# Nanobody design against an ASCH domain-containing protein from Enterobacterales

Target sequence: MQQLTLVPRLMPAVRSGEKTSTIRWQEGDITMGPLRLVNQHDETDAVIVWVTQVDTLRLSEVAATLGKQEEWPDEVLLEGMREHYPEIRLSSEVQLITHLTPAETLQKLTKQ

Starting nanobody, numbered sequentially like the target: EVQLVESGGGLVQAGGSLRLSCVASGITRGLLFMAWYRQPPGNERDWVATILDEYTKYADSVKGRFTVSRDNAKNTLYLQMNSLEPEDTATYYCWDFEEEIWGQGTLVTVSS

Modelled complex:
Amino acid sequence: MQQLTLVPRLMPAVRSGEKTSTIRWQEGDITMGPLRLVNQHDETDAVIVWVTQVDTLRLSEVAATLGKQEEWPDEVLLEGMREHYPEIRLSSEVQLITHLTPAETLQKLTKQ
Amino acid sequence: EVQLVESGGGLVQAGGSLRLSCVASGITRGLLFMAWYRQPPGNERDWVATILDEYTKYADSVKGRFTVSRDNAKNTLYLQMNSLEPEDTATYYCWDFEEEIWGQGTLVTVSS
Repeated sequence: MQQLTLVPRLMPAVRSGEKTSTIRWQEGDITMGPLRLVNQHDETDAVIVWVTQVDTLRLSEVAATLGKQEEWPDEVLLEGMREHYPEIRLSSEVQLITHLTPAETLQKLTKQ
Repeated sequence: EVQLVESGGGLVQAGGSLRLSCVASGITRGLLFMAWYRQPPGNERDWVATILDEYTKYADSVKGRFTVSRDNAKNTLYLQMNSLEPEDTATYYCWDFEEEIWGQGTLVTVSS
């Protein structure tokens, strides 16, 4: 199963279904299907989500793609991303990974 | 090598209870995404219950009577079966969604 690490503070938002996307830079390819999101400090603390869409686009285009232009002006988005990728730029090509909530993922994988 | 070993099956009278165990070996990541299935004599394997992180889902035929749980310290998945009916007679299997493996099964016989 493909996996990505996640900072511990974001695990609750993914678990609750509040967070349903992640932006990755230079971390390898993610495909549609199941994805294990793992606490970077605890491999037993993880959640499985179903990836529904993977977009490759410039960081500057992400807010518009998600309909979050008012919430994520360039400076806010760049500042947030630089906490994880210090050299990232608005022109950097990223993967925008969209996924179901854990509850929706359970529903999808238990439908027959 | 990863293995799942079910236990706790046996003969029980209708209205009784059993607790099944599925001990996982060779898994260090925890038991995040697991299920119970059952195969009635002469029939196909049917889904019983699934656990994904803190979320659970049950087949309609067992809702309110069966409870899935896990103990990460013992690397063990449980199925508590209450108010057993003759129609619950089956070999019960655990399934790990991440390893894509079955246990050997444990037989439950519910007599009227």

All structures and effects on binding described here come from computational prediction, not laboratory measurement.

## CDR2 and the target's helices

Trial 1 combines L52V and F97R. The binder's L52, in CDR2, lies against target I48, T105 and L106, while its F97, in CDR3, only grazes target M1. The L52V/F97R form is predicted to grip the target far less tightly, and the starting design remains the parent sequence. No reliable bound structure emerges. Valine may be too short for its site, or arginine may bring charge into nonpolar surroundings.

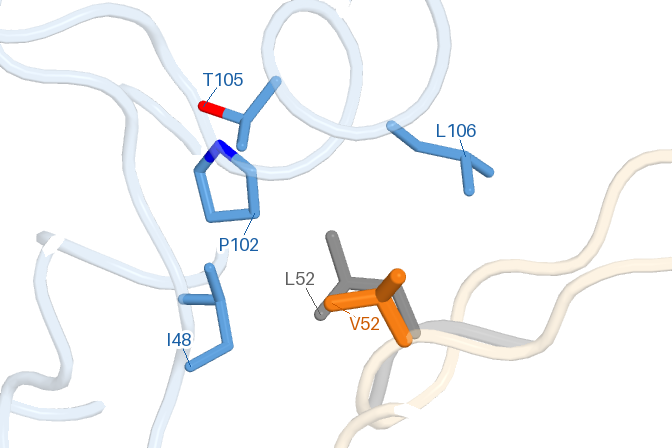
L52V beside target I48, P102, T105 and L106, with the old side chain gray, the new one orange and target residues blue. These views use one predicted model apiece and draw its polar contacts as dashes; a bond that most other predictions lack is treated as absent in the text.

Trial 2 pairs Y55R with E98V. Y55, in CDR2, hydrogen-bonds to the backbone of target R15 and rests on P102 and A103. E98, in CDR3, touches target M1 and I48 and forms a salt bridge with R36. This variant is dropped, as it is expected to bind far worse. Its placement on the target is uncertain. Valine cannot form the salt bridge, and the new arginine could repel target R15, so either mutation might be responsible.

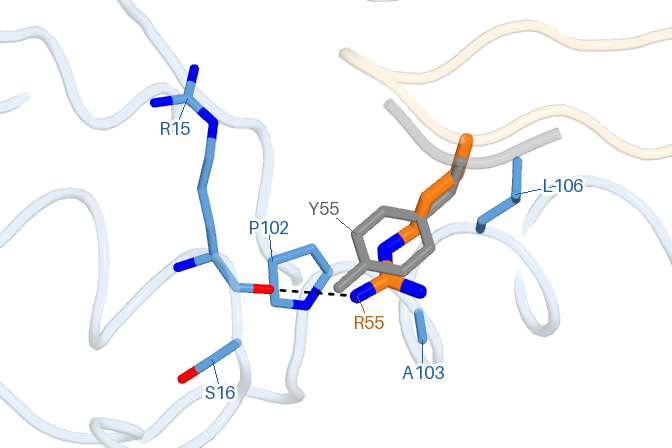
Y55R near target R15, S16, P102, A103 and L106.

Trial 3 changes the binder by Y55L alone, replacing the tyrosine that spans target R15, P102 and A103. What follows for predicted binding is enhancement, and L55 enters the parent sequence. Leucine keeps the P102 and A103 contacts but loses the hydrogen bond. The binder's D53 also stops resting against target R15, though their salt bridge survives. The hydrogen bond thus appears dispensable. Leucine may fit these small nonpolar residues more comfortably, but the contacts alone do not explain the gain.

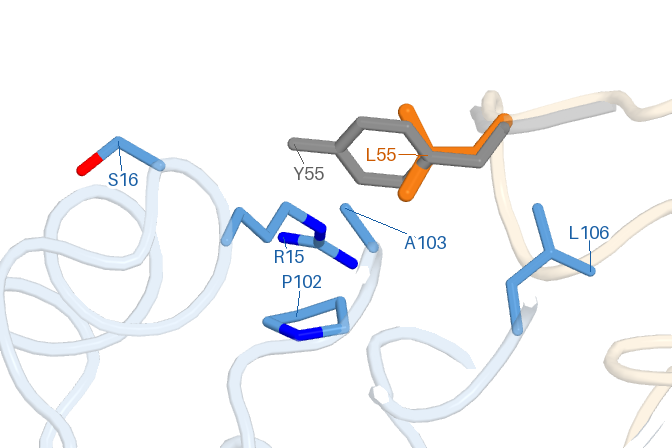
Y55L near target R15, S16, P102, A103 and L106.

## The polar rim around target R15, R36 and Q107

Trial 4 introduces R29Y and K57T. R29, in CDR1, lies against target R36 despite their shared positive charge, and K57, in CDR2, runs along target L106 and Q107. In the model, this variant behaves as a compromised binder and is set aside. Y29 only skims target R36 and T44, while T57 touches L106 and T110 but misses Q107. Lost contact at either position may outweigh any relief from charge repulsion.

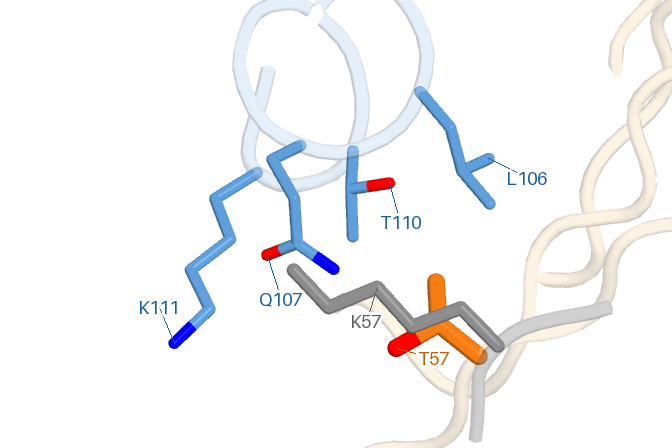
K57T beside target L106, Q107, T110 and K111.

Trial 5 makes two CDR2 mutations, D53N and L55Q. D53 holds the salt bridge to target R15, and L55 covers target P102 and A103. Under D53N/L55Q, the predicted interface is neither appreciably stronger nor weaker, so the parent sequence stands. N53 gives up R15 to contact target V47 and I48, hydrogen-bonding to the I48 backbone, while Q55 retains only A103. The new strand contacts may offset the losses.

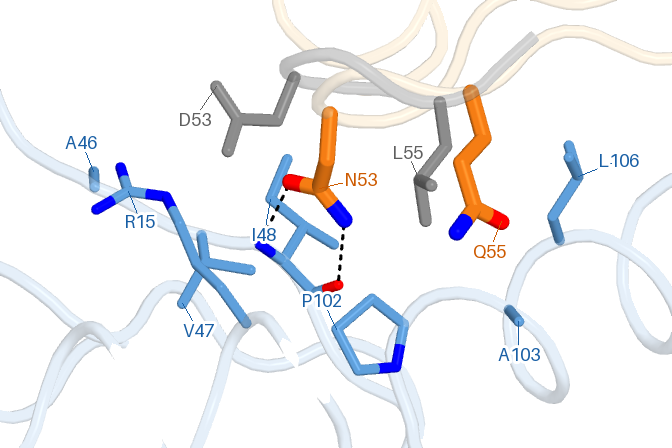
D53N and L55Q among target R15, A46, V47, I48, P102, A103 and L106.

Trial 6 tests E98I, replacing the glutamate that touches target M1 and I48 and pairs with R36. The E98I form is computed to hold the target much less tightly and is discarded. Isoleucine keeps only M1. The binder's R29 no longer sits charge to charge with target R36, yet this brings no rescue. The likely lesson is that glutamate does two jobs, with its carbon chain meeting the nonpolar surface and its carboxylate balancing R36.

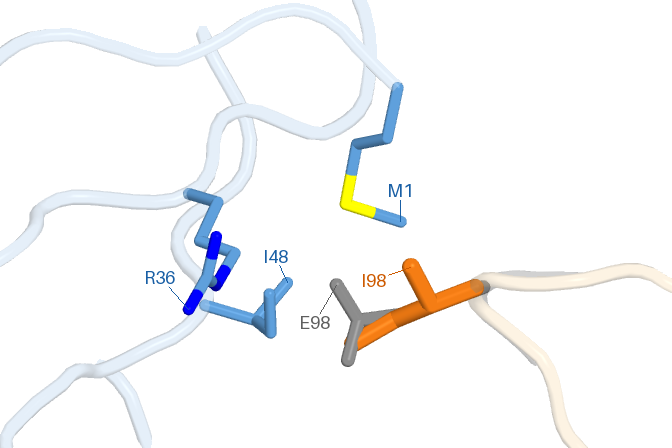
E98I beside target M1, R36 and I48.

Trial 7 combines F33L with D53N. F33, in CDR1, sits against target I48 and L109, and D53 pairs with target R15. This variant is a keeper, predicted to bind better, and both mutations join the parent sequence. L33 preserves both hydrophobic contacts, while N53 trades the salt bridge for contact with target V47. A smaller side chain at 33 may let the surfaces settle together, although the two contributions cannot be separated.

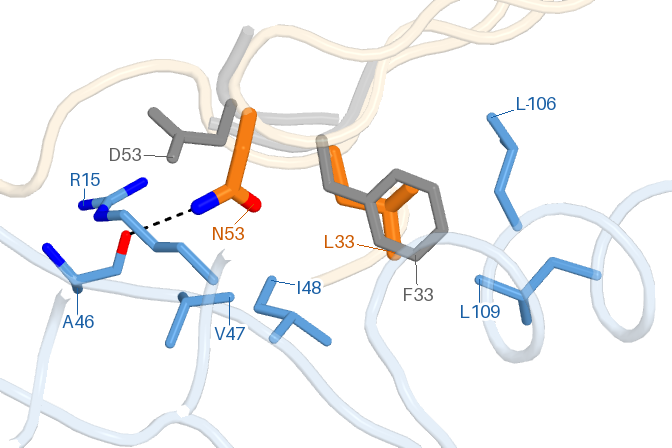
D53N and F33L among target R15, A46, V47, I48, L106 and L109.

## The nonpolar surface around target I48, L106 and L109

Trial 8 changes the binder by T56I and F97Y. T56, in CDR2, just brushes target L106, and F97 now rests against target M1 and L109. Essentially no net effect on binding is predicted, and neither mutation is carried forward. I56 remains marginal, while Y97 keeps both contacts and adds target P34. Position 56 probably lies too far out for added hydrophobicity to matter, and tyrosine seems to fit where phenylalanine did.

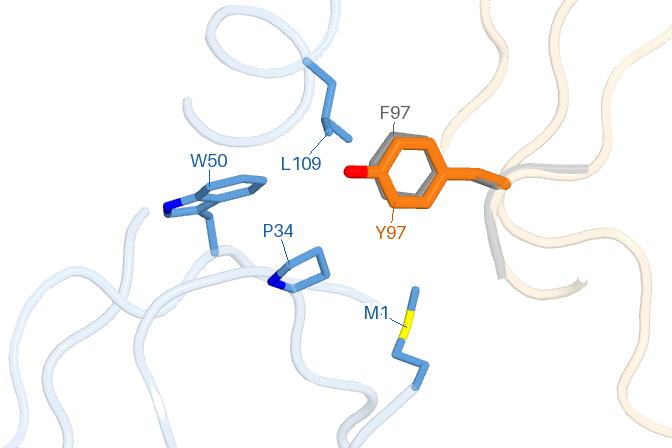
F97Y beside target M1, P34, W50 and L109.

Trial 9 introduces L32W and N53Y. L32, in CDR1, lies across target R36, A46 and I48, and N53 touches target V47. The variant behaves as a severely compromised binder in the prediction and is rejected. The model cannot place it with confidence. Two large aromatic groups may overcrowd this stretch of target strand, though one could be enough.

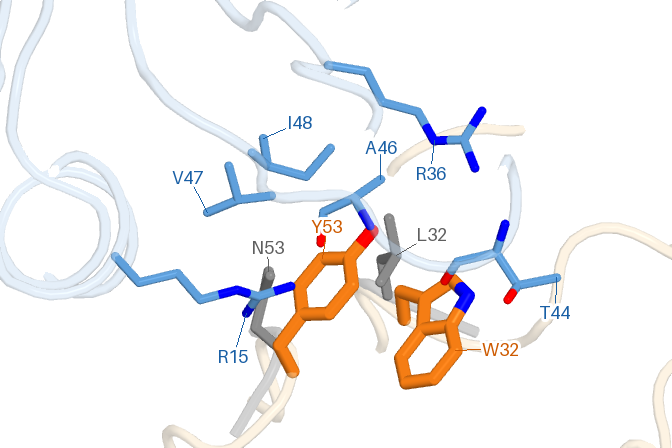
N53Y and L32W among target R15, R36, T44, A46, V47 and I48.

Trial 10 tests L52F on its own, at the leucine nestled among target I48, T105 and L106. Under L52F, the modelled interface becomes much weaker, so leucine stays. Phenylalanine keeps I48 and L106 but exchanges T105 for P102, and the binder's K57 loses target Q107. This suggests that shape matters here beyond hydrophobicity, with the rigid ring disturbing how CDR2 sits along the helix.

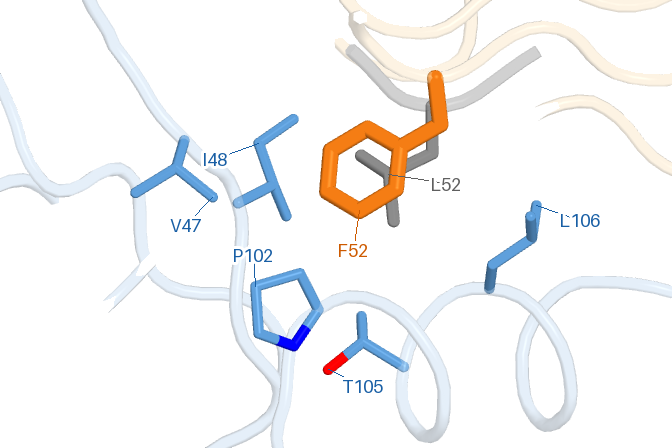
L52F beside target V47, I48, P102, T105 and L106.

Trial 11 pairs L55I with E98M. L55 covers target P102 and A103, while E98 contacts target M1 and I48 and bridges to R36. This form is expected to grip far less tightly and is not retained. It yields no trustworthy complex. Methionine offers length without charge, so the result fits a need for the R36 salt bridge, but isoleucine's different branching could also contribute.

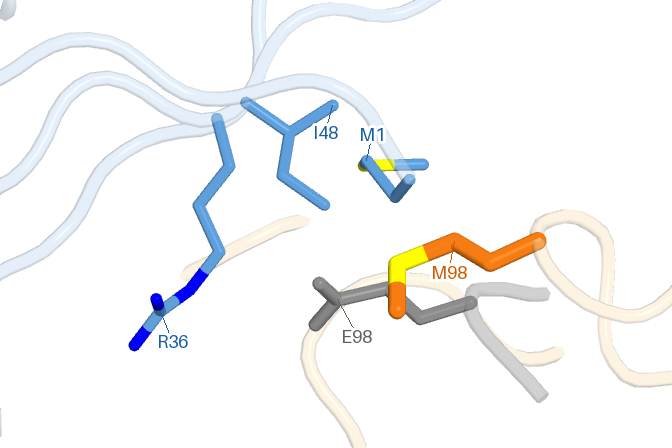
E98M beside target M1, R36 and I48.

## The CDR loops across the target's strands and helices

Trial 12 combines the reversion N53D with F97Y. N53 touches target V47, and F97 contacts target M1 and L109. This variant is kept as the new parent sequence, with better predicted binding. D53 regains its salt bridge to target R15, Y97 touches L109 but not M1, and the binder's L32 picks up target V47. The restored charge pair is a plausible contributor, though the tyrosine may share the credit.

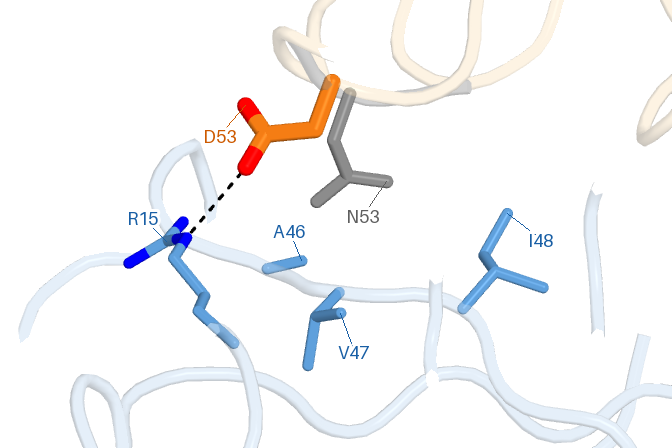
N53D beside target R15, A46, V47 and I48.

Trial 13 changes the binder by R29Y and D53N. R29 lies against target R36, close to its positive charge, and makes a backbone hydrogen bond to it, while D53 pairs with target R15. The computed consequence is impaired binding, and the parent sequence is unchanged. Y29 preserves the R36 contact and hydrogen bond. N53 turns to target V47 and the I48 backbone, the binder's E54 takes over the R15 salt bridge, and its L32 loses V47. With so much compensated, the cause is unclear, although R29Y also featured in the predicted decline of trial 4.

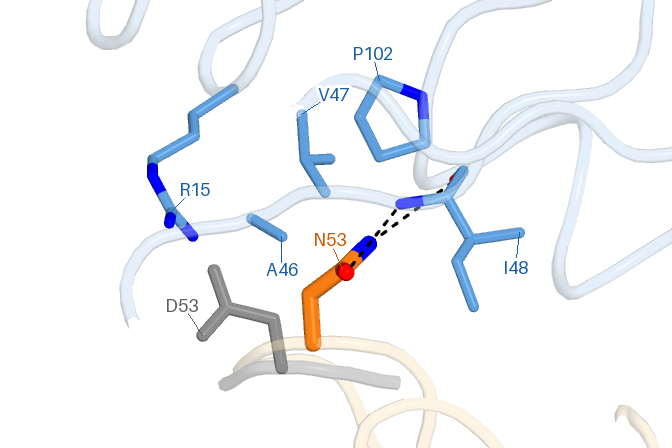
D53N beside target R15, A46, V47, I48 and P102.

Trial 14 introduces L52G and Y97F. L52 now contacts target I48, P102, T105 and L106, and Y97 rests on target L109. The variant is modelled as a greatly compromised binder and is dropped. No dependable binding arrangement is found. Glycine probably leaves a cavity and loosens CDR2, which seems a likelier cause than restoring a phenylalanine that earlier parent sequences accommodated.

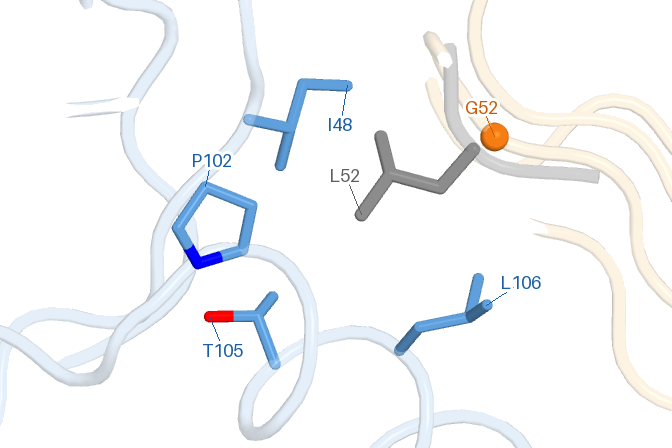
L52G beside target I48, P102, T105 and L106.

Trial 15 pairs L52I with E98A, altering the leucine among target I48, P102, T105 and L106 and the glutamate that meets target M1, I48 and R36. Under these mutations, the interface is predicted to become far weaker, and neither is adopted. The binder's position is left unresolved. Alanine removes the salt bridge, so this trial cannot show whether isoleucine alone would be tolerated at 52.

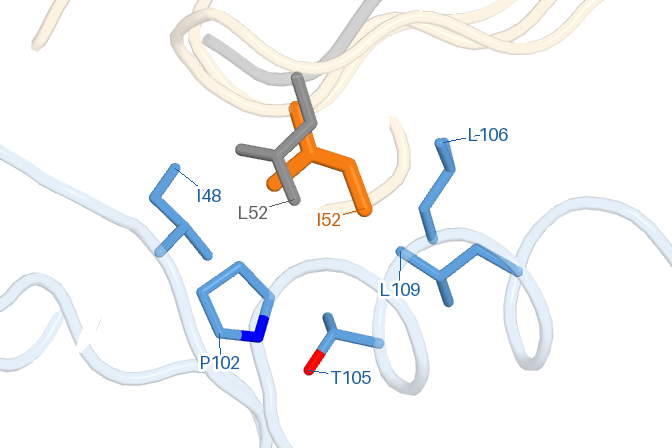
L52I beside target I48, P102, T105, L106 and L109.

Trial 16 combines R29H with L55Y. R29 contacts target R36 and hydrogen-bonds to it through the backbone, while L55 sits on target P102 and A103. This form is predicted to grip less tightly, leaving the parent sequence in place. H29 keeps both interactions with R36, and Y55 retains P102 and A103 while recovering the hydrogen bond to the backbone of target R15. The contacts do not explain the decline, but it agrees with the preference for leucine in trial 3, and histidine may add a cost.

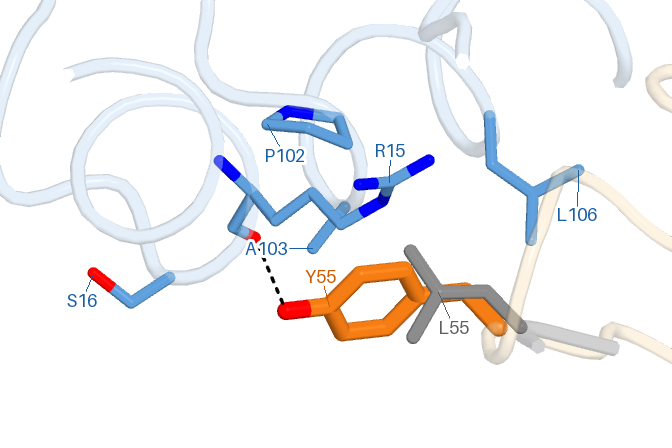
L55Y near target R15, S16, P102, A103 and L106.

## The complete interface

The best design comes from trial 12 and differs from the start by F33L, Y55L and F97Y. Its predicted binding is far better than the starting nanobody's, and its interface is modelled with confidence.

Final sequence: EVQLVESGGGLVQAGGSLRLSCVASGITRGLLLMAWYRQPPGNERDWVATILDELTKYADSVKGRFTVSRDNAKNTLYLQMNSLEPEDTATYYCWDYEEEIWGQGTLVTVSS

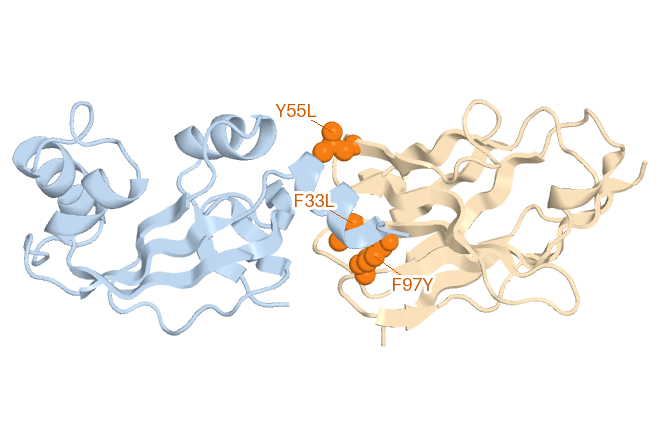
The whole final complex, with the target pale blue, the binder pale orange and side chains that differ from the start shown as orange spheres.

## What this target wants from a binder

The predictions favor closely fitted, medium-sized hydrophobic side chains over the target's A46–I48 strand and the helical surface from P102 to L109. Leucine occupies binder positions 32, 33, 52 and 55 in the best design, with single-mutation support at 52 over phenylalanine and at 55 over tyrosine. An aromatic residue at 97 covers target L109, though tyrosine's own benefit is unproven. The binder's framework W47 and CDR2 T50, both untested, extend the interface over target T110, and its K57 hydrogen-bonds to target Q107 and T110.

At the rim, the predictions favor acidic partners for the target's arginines. The case is strongest for binder E98 opposite target R36. D53 opposite target R15 is more negotiable, since asparagine finds alternative contacts on the strand. Binder R29 is worth keeping despite the nearby like charge, as every variant replacing it is predicted to bind worse, although each carries a second mutation.

The changes to avoid are nonpolar replacements at 98, departures from leucine at 52, and bulky aromatics at 32 and 53 together. An added hydrogen bond or a larger hydrophobic group does not by itself promise better predicted binding to this target.